# A Nanobody on a PilZ Domain: A Walk Across the Interface

Target, a PilZ domain-containing protein from Novosphingopyxis: MEDRETRRAQSADSRFTRREEVRIAAEIREAGGGKTKIDVLDLSVTGFRMHSLAFINPESRVYLTMPGMAPLAAQVAWTKGDYYGCHFDNPLYPAVFDHIVSRFPSLGED

Starting binder, a nanobody: QVQLVESGGGLVQPGGSLRLSCAASGFTISRYAMGWYRQAPGKQRELVARFLIGLSAYYADSVKGRFTISGDNAKNTVYLQMNSLKPEDTAVYYCNANRLVGFDPPELLEYWGQGTQVTVSS

This is the structural model for those sequences.
Amino acid sequence: MEDRETRRAQSADSRFTRREEVRIAAEIREAGGGKTKIDVLDLSVTGFRMHSLAFINPESRVYLTMPGMAPLAAQVAWTKGDYYGCHFDNPLYPAVFDHIVSRFPSLGED
Amino acid sequence: QVQLVESGGGLVQPGGSLRLSCAASGFTISRYAMGWYRQAPGKQRELVARFLIGLSAYYADSVKGRFTISGDNAKNTVYLQMNSLKPEDTAVYYCNANRLVGFDPPELLEYWGQGTQVTVSS
């Protein structure tokens, strides 16, 4: 149960909890495996959600490569249908996060 | 109300072509993973093609190079172009739309059409 004090504290730190919709054609490499094309659909400083055309082992470590960026280590945290939730090994700097979301906005609203 | 309505099925000779349409209403197809599944008599339903419009597409090995999934955002319609049809392509073809919504926990939102029959027979 949240109250106003809890909400204010969370808002003060919202840069680390902010999640933005994106639309990024990217690649995933499983540790010891080949590359798979995927689509990143939302992003935060701590993780991302993706849609994958191929199966990715839900217990695997993966490396996400977005256009023009170095690979980012992450782990698959959960799966639901063809969607995967992933957690970065090292959180993104807020400035890097802001750059990515400005470069790859979603196609629009529901 | 959400609807997916397939059309374009029919009887065709081996080697022929058909174009299936899936007209969507109640949501915008560009926000969903859109796909075609098929089910032959006595068999499990199988994924044929799936994509997010403008991004990646997946095809089952049995249809690669013969089938093409595409979309028209203006008509809110997804297509399956089926070329070089074979008797083993005979099935009811279903349109599917799905999207992950919400955070902690996320929920899968999924819609199916009623299907359209494709029969490939001499």
């Amino acid at each position: 149960m949240e109250d106003r004090e809890t909400r204010r504290a969370q808002s003060a730190d919202s840069r680390f909890t902010r999640r933005e919709e994106v639309r990024i054609a990217a690649e995933i490499r499983e540790a010891g495996g080949g590359k798979t094309k995927i689509d990143v659909l939302d992003l935060s400083v701590t993780g991302f959600r993706m849609h994958s055309l191929a199966f990715i082992n839900p217990e695997s470590r993966v490396y996400l490569t977005m256009p023009g960026m170095a690979p980012l280590a992450a782990q698959v945290a959960w799966t639901k249908g063809d969607y995967y939730g992933c957690h970065f090994d090292n959180p993104l700097y807020p400035a890097v996060f802001d750059h990515i979301v400005s470069r790859f906005p979603s196609l629009g609203e529901d | 109300q959400v609807q997916l309505v397939e059309s374009g099925g029919g009887l065709v000779q081996p080697g022929g072509s058909l174009r299936l349409s899936c007209a969507a209403s109640g949501f915008t197809i560009s926000r969903y993973a859109m796909g075609w599944y098929r089910q032959a008599p006595g068999k499990q339903r199988e994924l044929v093609a799936r994509f997010l419009i403008g991004l990646s597409a997946y095809y089952a090995d049995s249809v690669k190079g013969r089938f093409t999934i595409s979309g028209d955002n203006a008509k809110n319609t997804v297509y399956l172009q089926m070329n070089s049809l074979k008797p083993e392509d005979t099935a009811v073809y279903y349109c599917n739309a799905n999207r992950l919504v919400g955070f902690d926990p996320p929920e899968l939102l999924e819609y199916w059409g009623q299907g359209t029959q494709v029969t490939v027979s001499s």

## The site and the starting contacts

Let's get our bearings. PilZ domains are best known as receptors for the bacterial messenger cyclic di-GMP. Every structure and every outcome in this talk is computed; nothing here has been measured. Binder residues are numbered straight along the chain, not by an antibody scheme.

The target offers a mixed surface. Its strands present D39, R49, H51, W78, K80 and Y83, and its loops add R19, E21, R23, L53 and D110. So there are greasy and aromatic patches, with charges of both signs around them.

In the starting model, the binder's CDR1 places R31 against the target's D110. CDR2 lays L52 over D39 and H51, L55 against R23 and D39, and R50 beside H51 and D82. CDR3 brings L100 and L108 to K80 and Y83, with L100 also reaching W78, while the binder's R99 pairs with E21.

Each variant is compared with the running best, which at this point is the starting design.

## CDR1 and the two arms of CDR3

The first variant carries three replacements, S30G, A33S and L100W. It is predicted to weaken binding by a wide margin. In the running best, S30 makes a backbone hydrogen bond to the target's R23, A33 touches H51, and L100 sits against W78, K80 and Y83. The variant's model gives no reliable placement for any of the three. Tryptophan may simply be too large for leucine's place, but the other two replacements could share the blame.

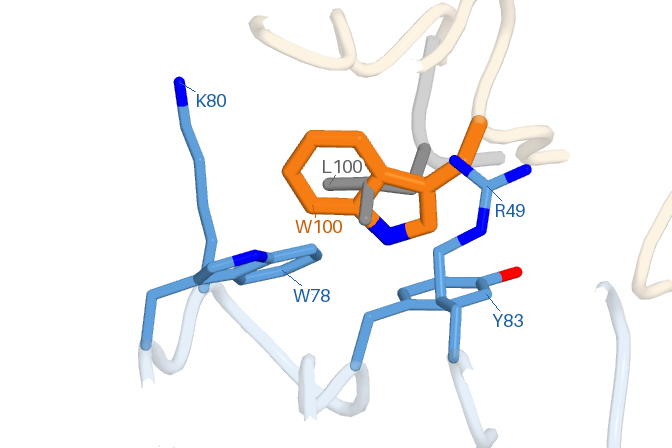
L100W in close-up with the target's R49, W78, K80 and Y83; the old side chain is gray, the new one orange and the target's residues blue. Each close-up shows one of several predicted models, with close polar atoms joined by dashes; the text follows the consensus of the predictions, so the two can differ.

Now R99H with P106E. The predicted effect is negative. R99 forms a salt bridge with the target's E21, and P106 rests on W78. Neither contact can be read with confidence in the variant. Histidine is mostly uncharged near neutral pH, so a weaker attraction to E21 is a reasonable inference, though the pair isn't separated here.

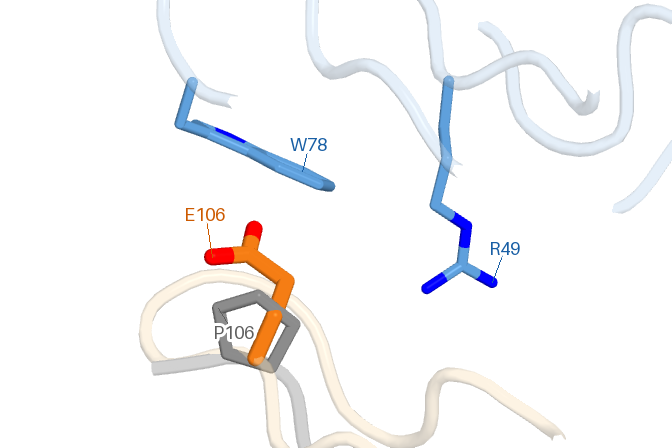
P106E in close-up, with the target's R49 and W78.

## The CDR3 tip and the CDR2 turn

Take I53V, G102W and F103Y together. This variant is predicted to bind less well than the running best. I53 and G102 both work through their backbones, hydrogen bonding to the target's R23 and R49, while F103 packs against R19 and R49. The new pose is too uncertain to show what survives. Going from glycine to tryptophan is an enormous gain in size, and that may crowd the CDR3 tip.

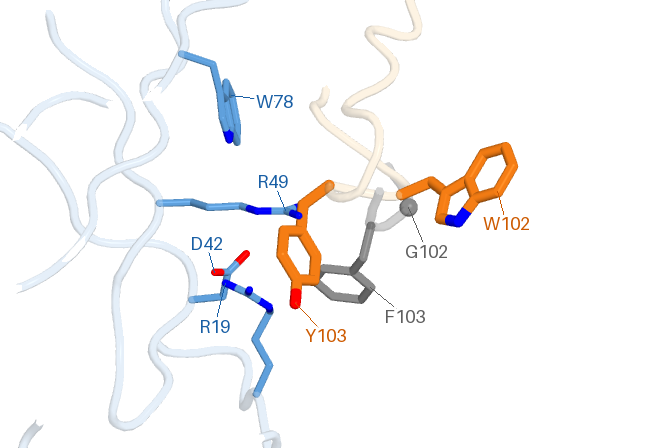
G102W and F103Y laid onto the earlier design's pose, near the target's R19, D42, R49 and W78.

The next variant combines S30G, I53P and L108E, and its predicted effect is strongly negative. S30 and I53 each give a backbone hydrogen bond to the target's R23, and L108 packs on K80 and Y83. None of these positions is placed reliably afterwards. Glutamate gives up leucine's nonpolar surface beside Y83, which probably hurts, but the variant can't apportion the loss.

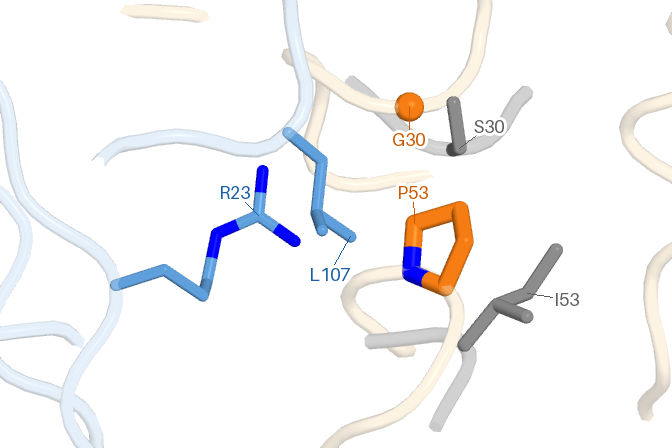
S30G and I53P in close-up, with the target's R23 and L107.

With R31S, R99K and G102L, binding is again predicted to weaken. R31 is busy in the running best: its side chain hydrogen bonds to the backbone of the target's G108, packs on E109 and forms a salt bridge with D110. R99 pairs with E21, and G102 offers its backbone to R49. The model is unsure of all three new residues. Serine has no charge with which to replace the D110 salt bridge, a likely cost. Lysine at 99 keeps the positive charge, so charge alone doesn't explain the result.

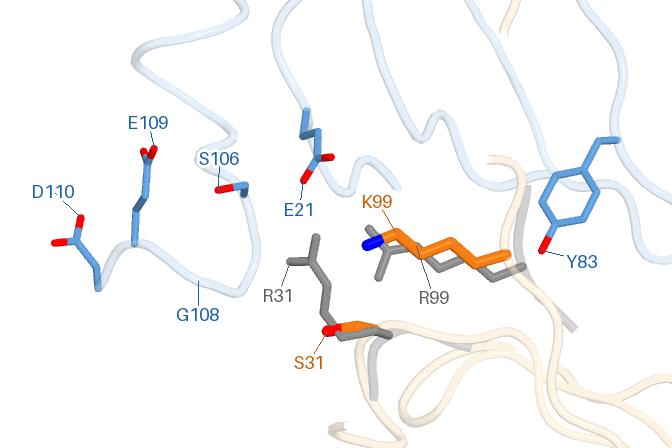
R31S and R99K in close-up, with the target's E21, Y83, S106, G108, E109 and D110.

## The CDR2 turn and the Y83 edge

Here the replacements are I53L and N98T. The variant is predicted to strengthen binding, so both carry forward into a new running best. L53 keeps the backbone hydrogen bond to the target's R23. T98 keeps both its backbone and side-chain hydrogen bonds to Y83, though asparagine's packing on that tyrosine is no longer listed. Threonine is still polar, which fits the preserved side-chain bond. The contacts listed don't show where the improvement comes from.

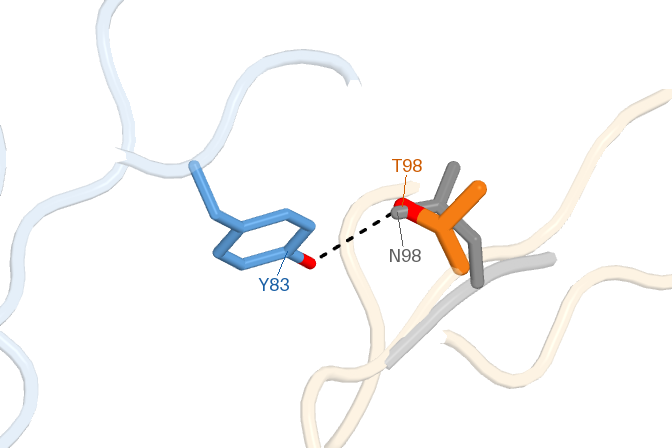
N98T in close-up, with the target's Y83.

## The charged rim and the W78 patch

R31V, R50N and L100D come as a set, and the set is predicted to be much worse for binding. In the running best, R31 now packs on the target's L107 and keeps its salt bridge with D110. R50 packs on H51 and pairs with D82, while L100 covers W78, K80 and Y83. No dependable contacts emerge for the replacements. Two positive charges facing target acids are gone, a plausible reason for part of the drop.

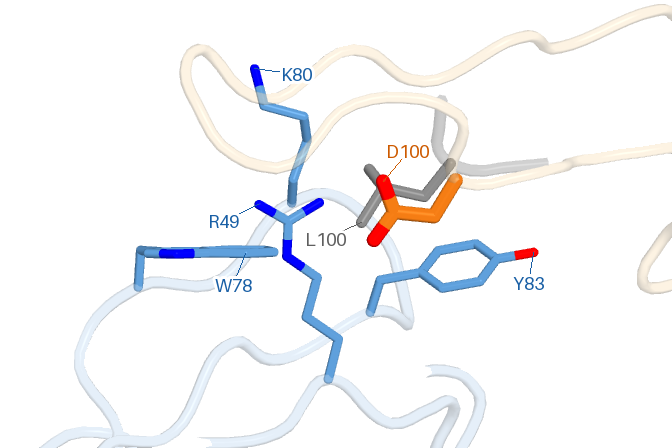
L100D laid onto the earlier design's pose, near the target's R49, W78, K80 and Y83.

What about R31K, T98Q and L100Y? Again the predicted effect is negative, and large. The positions at stake are R31 beside the target's L107 and D110, T98 on Y83, and L100 against W78, K80 and Y83. The modelled pose is unreliable at all of them. Tyrosine is bulkier than leucine and brings a polar hydroxyl, so it may suit the W78 patch poorly. Lysine keeps the charge at 31, which makes it a less obvious suspect.

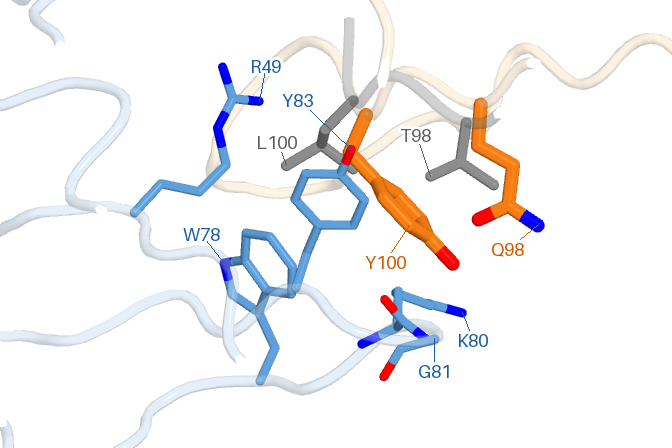
T98Q and L100Y in close-up, with the target's R49, W78, K80, G81 and Y83.

## The CDR2 leucines

This variant brings L52R, L55F and T98G. It is predicted to weaken binding heavily. L52 packs on the target's D39 and H51, L55 on R23 and D39, and T98 holds Y83 through backbone and side-chain hydrogen bonds. The variant yields no trustworthy view of any of them. Glycine has no side chain with which to keep the second of those bonds to Y83, so some loss there is expected, whatever the other two contribute.

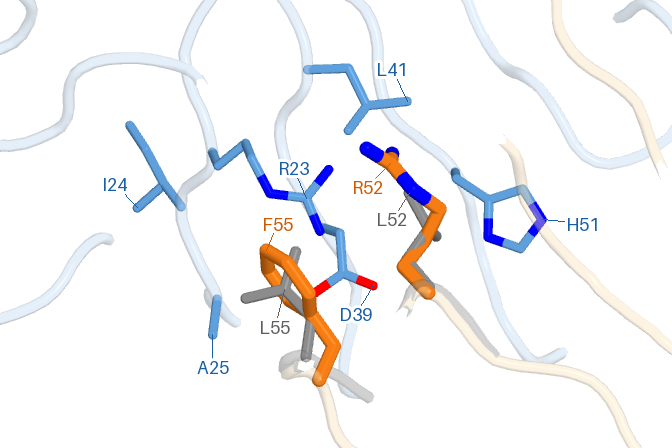
L52R and L55F laid onto the earlier design's pose, near the target's R23, I24, A25, D39, L41 and H51.

## CDR1 and the acidic loops

Now R31K, L100V and E110D. The predicted effect is positive, and all three replacements join the running best. K31 trades the target's L107 and D110 for a salt bridge with E21 and packing on E109. V100 stays on W78 and Y83 but lets go of K80. The binder's residue 110 has no steady target contact before or after. Elsewhere, L52 gains the target's L41 and T98 gains packing on Y83. Valine is small and nonpolar, which may be why it keeps the aromatic contacts. The credit still belongs to the trio.

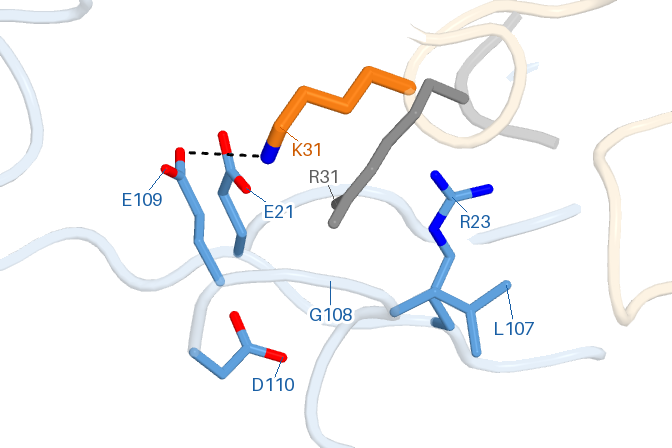
R31K in close-up, with the target's E21, R23, L107, G108, E109 and D110.

K31Y and L55D come next, and binding is predicted to weaken. This time the model shows the contacts clearly. Y31 packs on the target's L107 and G108, and its side chain hydrogen bonds to the G108 backbone, but the salt bridge with E21 is gone. D55 loses all of L55's packing on R23, A25 and D39. The binder's L53 picks up R23 and D39, while R50 loses its hydrogen bond to H51. Swapping a greasy side chain for a charged one at 55 probably costs more than the neighbor recovers, though the tyrosine may contribute.

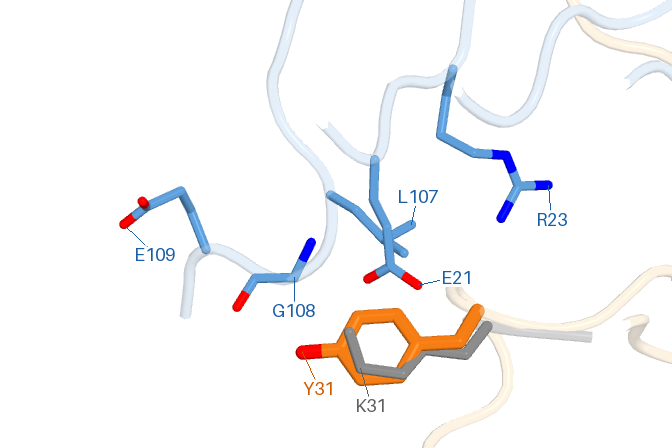
K31Y in close-up, with the target's E21, R23, L107, G108 and E109.

## The CDR2 floor and its neighbors

R50L and L52I make up this variant, which is predicted to bind far less well. R50 hydrogen bonds to the target's H51, packs on its L53 and forms a salt bridge with D82. L52 lies across D39, L41 and H51. Neither new residue is confidently positioned. Leucine can't replace arginine's charge or its hydrogen bond, which points to R50L without proving it.

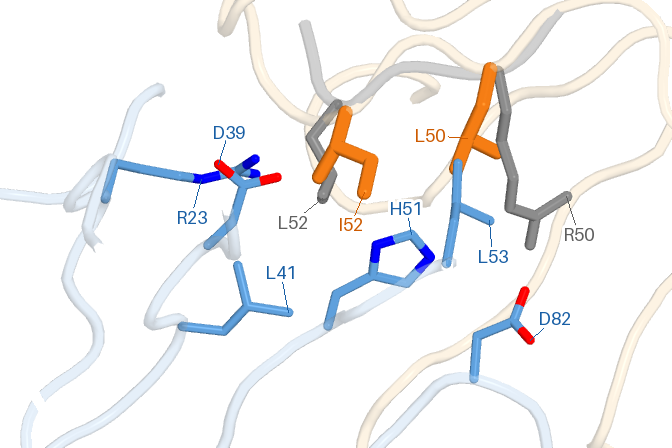
R50L and L52I laid onto the earlier design's pose, near the target's R23, D39, L41, H51, L53 and D82.

L52R and L55F return, now with F103G. The predicted effect is strongly negative. At stake are L52 on the target's D39, L41 and H51, L55 on R23, A25 and D39, and F103 on R19 and R49. The variant's pose is too doubtful to compare. Glycine removes the whole phenylalanine side chain, a likely loss, but all three positions are under suspicion.

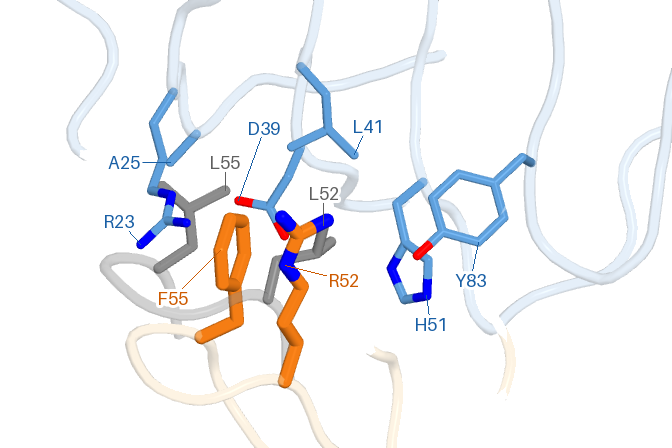
L52R and L55F in close-up, with the target's R23, A25, D39, L41, H51 and Y83.

Consider L53S, G102K and L108P. Binding is predicted to suffer badly. The binder's L53 packs on the target's L107, G102 gives its backbone hydrogen bond to R49, and L108 covers K80 and Y83. The model commits to none of the new contacts. Lysine puts a positive charge near the target's positive R49, so repulsion may add to the damage.

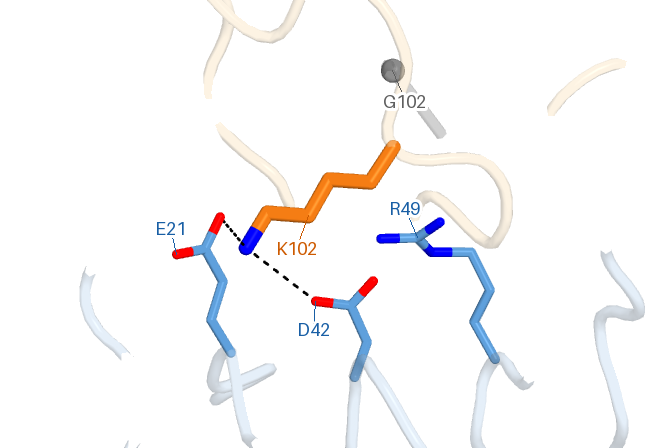
G102K in close-up, with the target's E21, D42 and R49.

In L52R, F103G and P105S, two replacements are familiar and one is new. This variant, too, is predicted to weaken binding by a large margin. P105 has no steady target contact to lose, whereas L52 and F103 have the packing we've just seen. The pose is again unresolved. Arginine is charged and longer than leucine, a poor match for the nonpolar side of L41, though F103G remains an equal candidate.

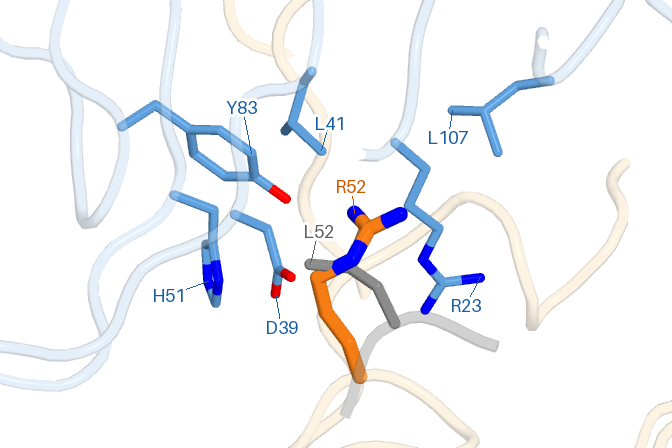
L52R in close-up, with the target's R23, D39, L41, H51, Y83 and L107.

The next replacements are L52I, L53W and E107I. Together they are predicted to strengthen binding, and all three enter the running best. I52 keeps the target's L41 and H51 but drops D39. W53 stays on L107, and residue 107 of the binder has no steady contact either way. L55 gains I24, while A33 loses H51. Tryptophan's larger aromatic surface may serve L107 better, although the contacts themselves change little. Isoleucine at 52 is evidently tolerated here, which adds to the suspicion about its earlier partner, R50L.

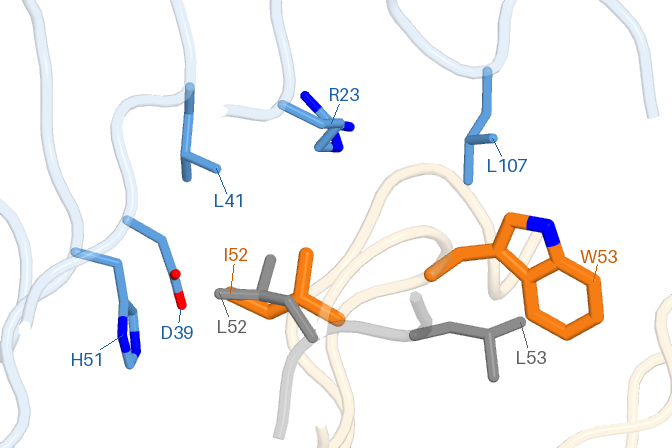
L52I and L53W in close-up, with the target's R23, D39, L41, H51 and L107.

That brings us to R50Y, L55G and L108S, a variant with a strongly negative predicted effect. R50 hydrogen bonds to the target's H51 and packs on H51 and L53. L55 covers R23, I24, A25 and D39, and L108 covers K80 and Y83. No replacement has a dependable pose. Glycine and serine both give up nonpolar bulk, a sensible partial explanation.

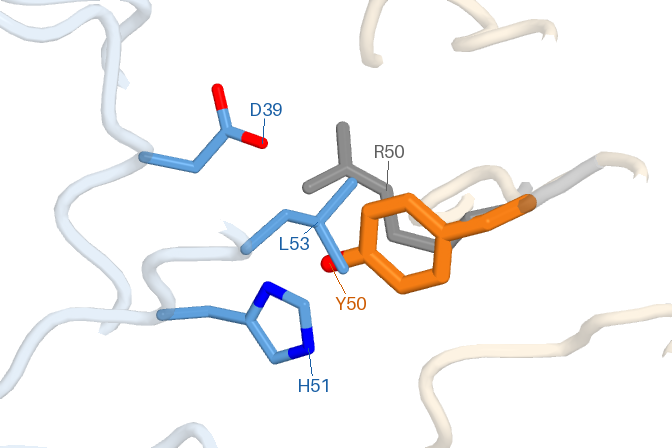
R50Y laid onto the earlier design's pose, near the target's D39, H51 and L53.

The running best therefore stands as the overall best, and it is predicted to bind far better than the starting design. It carries R31K, L52I, I53W, N98T, L100V, E107I and E110D.

Final binder: QVQLVESGGGLVQPGGSLRLSCAASGFTISKYAMGWYRQAPGKQRELVARFIWGLSAYYADSVKGRFTISGDNAKNTVYLQMNSLKPEDTAVYYCNATRVVGFDPPILLDYWGQGTQVTVSS

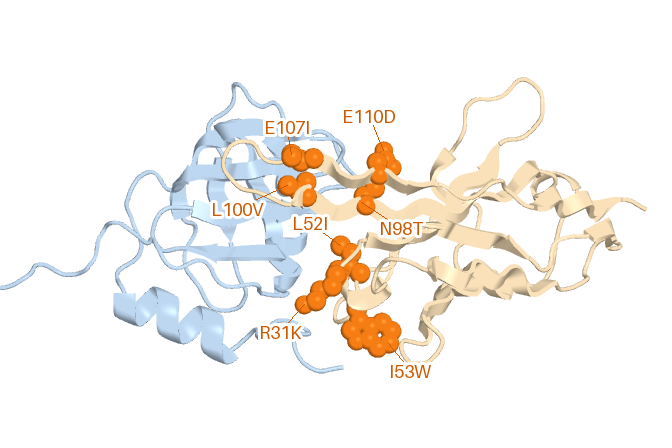
The whole final complex, with the target in pale blue, the binder in pale orange and the side chains that differ from the start as orange spheres.

## What this target wants from a binder

The predictions favor a nonpolar CDR2 floor flanked by positive charge. At 52, leucine and isoleucine both serve against the target's L41 and H51, while arginine appears only in losing variants. At 55, leucine is the one to keep: phenylalanine, aspartate and glycine all lose, always in company. R50 also looks worth keeping beside H51 and L53. At 53, leucine and then tryptophan appear in improved variants, with the target's L107 as the packing partner.

Around E21, positive charge is favored. In the final model, K31 and R99 both form salt bridges with it. Histidine and lysine at 99 lose, though never alone.

In CDR3, position 100 wants a modest nonpolar side chain against W78 and Y83. Valine succeeds there, whereas tryptophan, tyrosine and aspartate all sit in heavily losing sets. Threonine at 98 suits Y83, and L108 should stay large and nonpolar. Glycine at 102 and phenylalanine at 103 are best left alone, and P106 is safest kept on W78.

What to avoid, then, is charge in the greasy patches, bulk at 100 or 102, and the loss of packing at 55 or 108. Most of these replacements were modelled in groups, so treat each lesson as a strong hint about its position, not a verdict.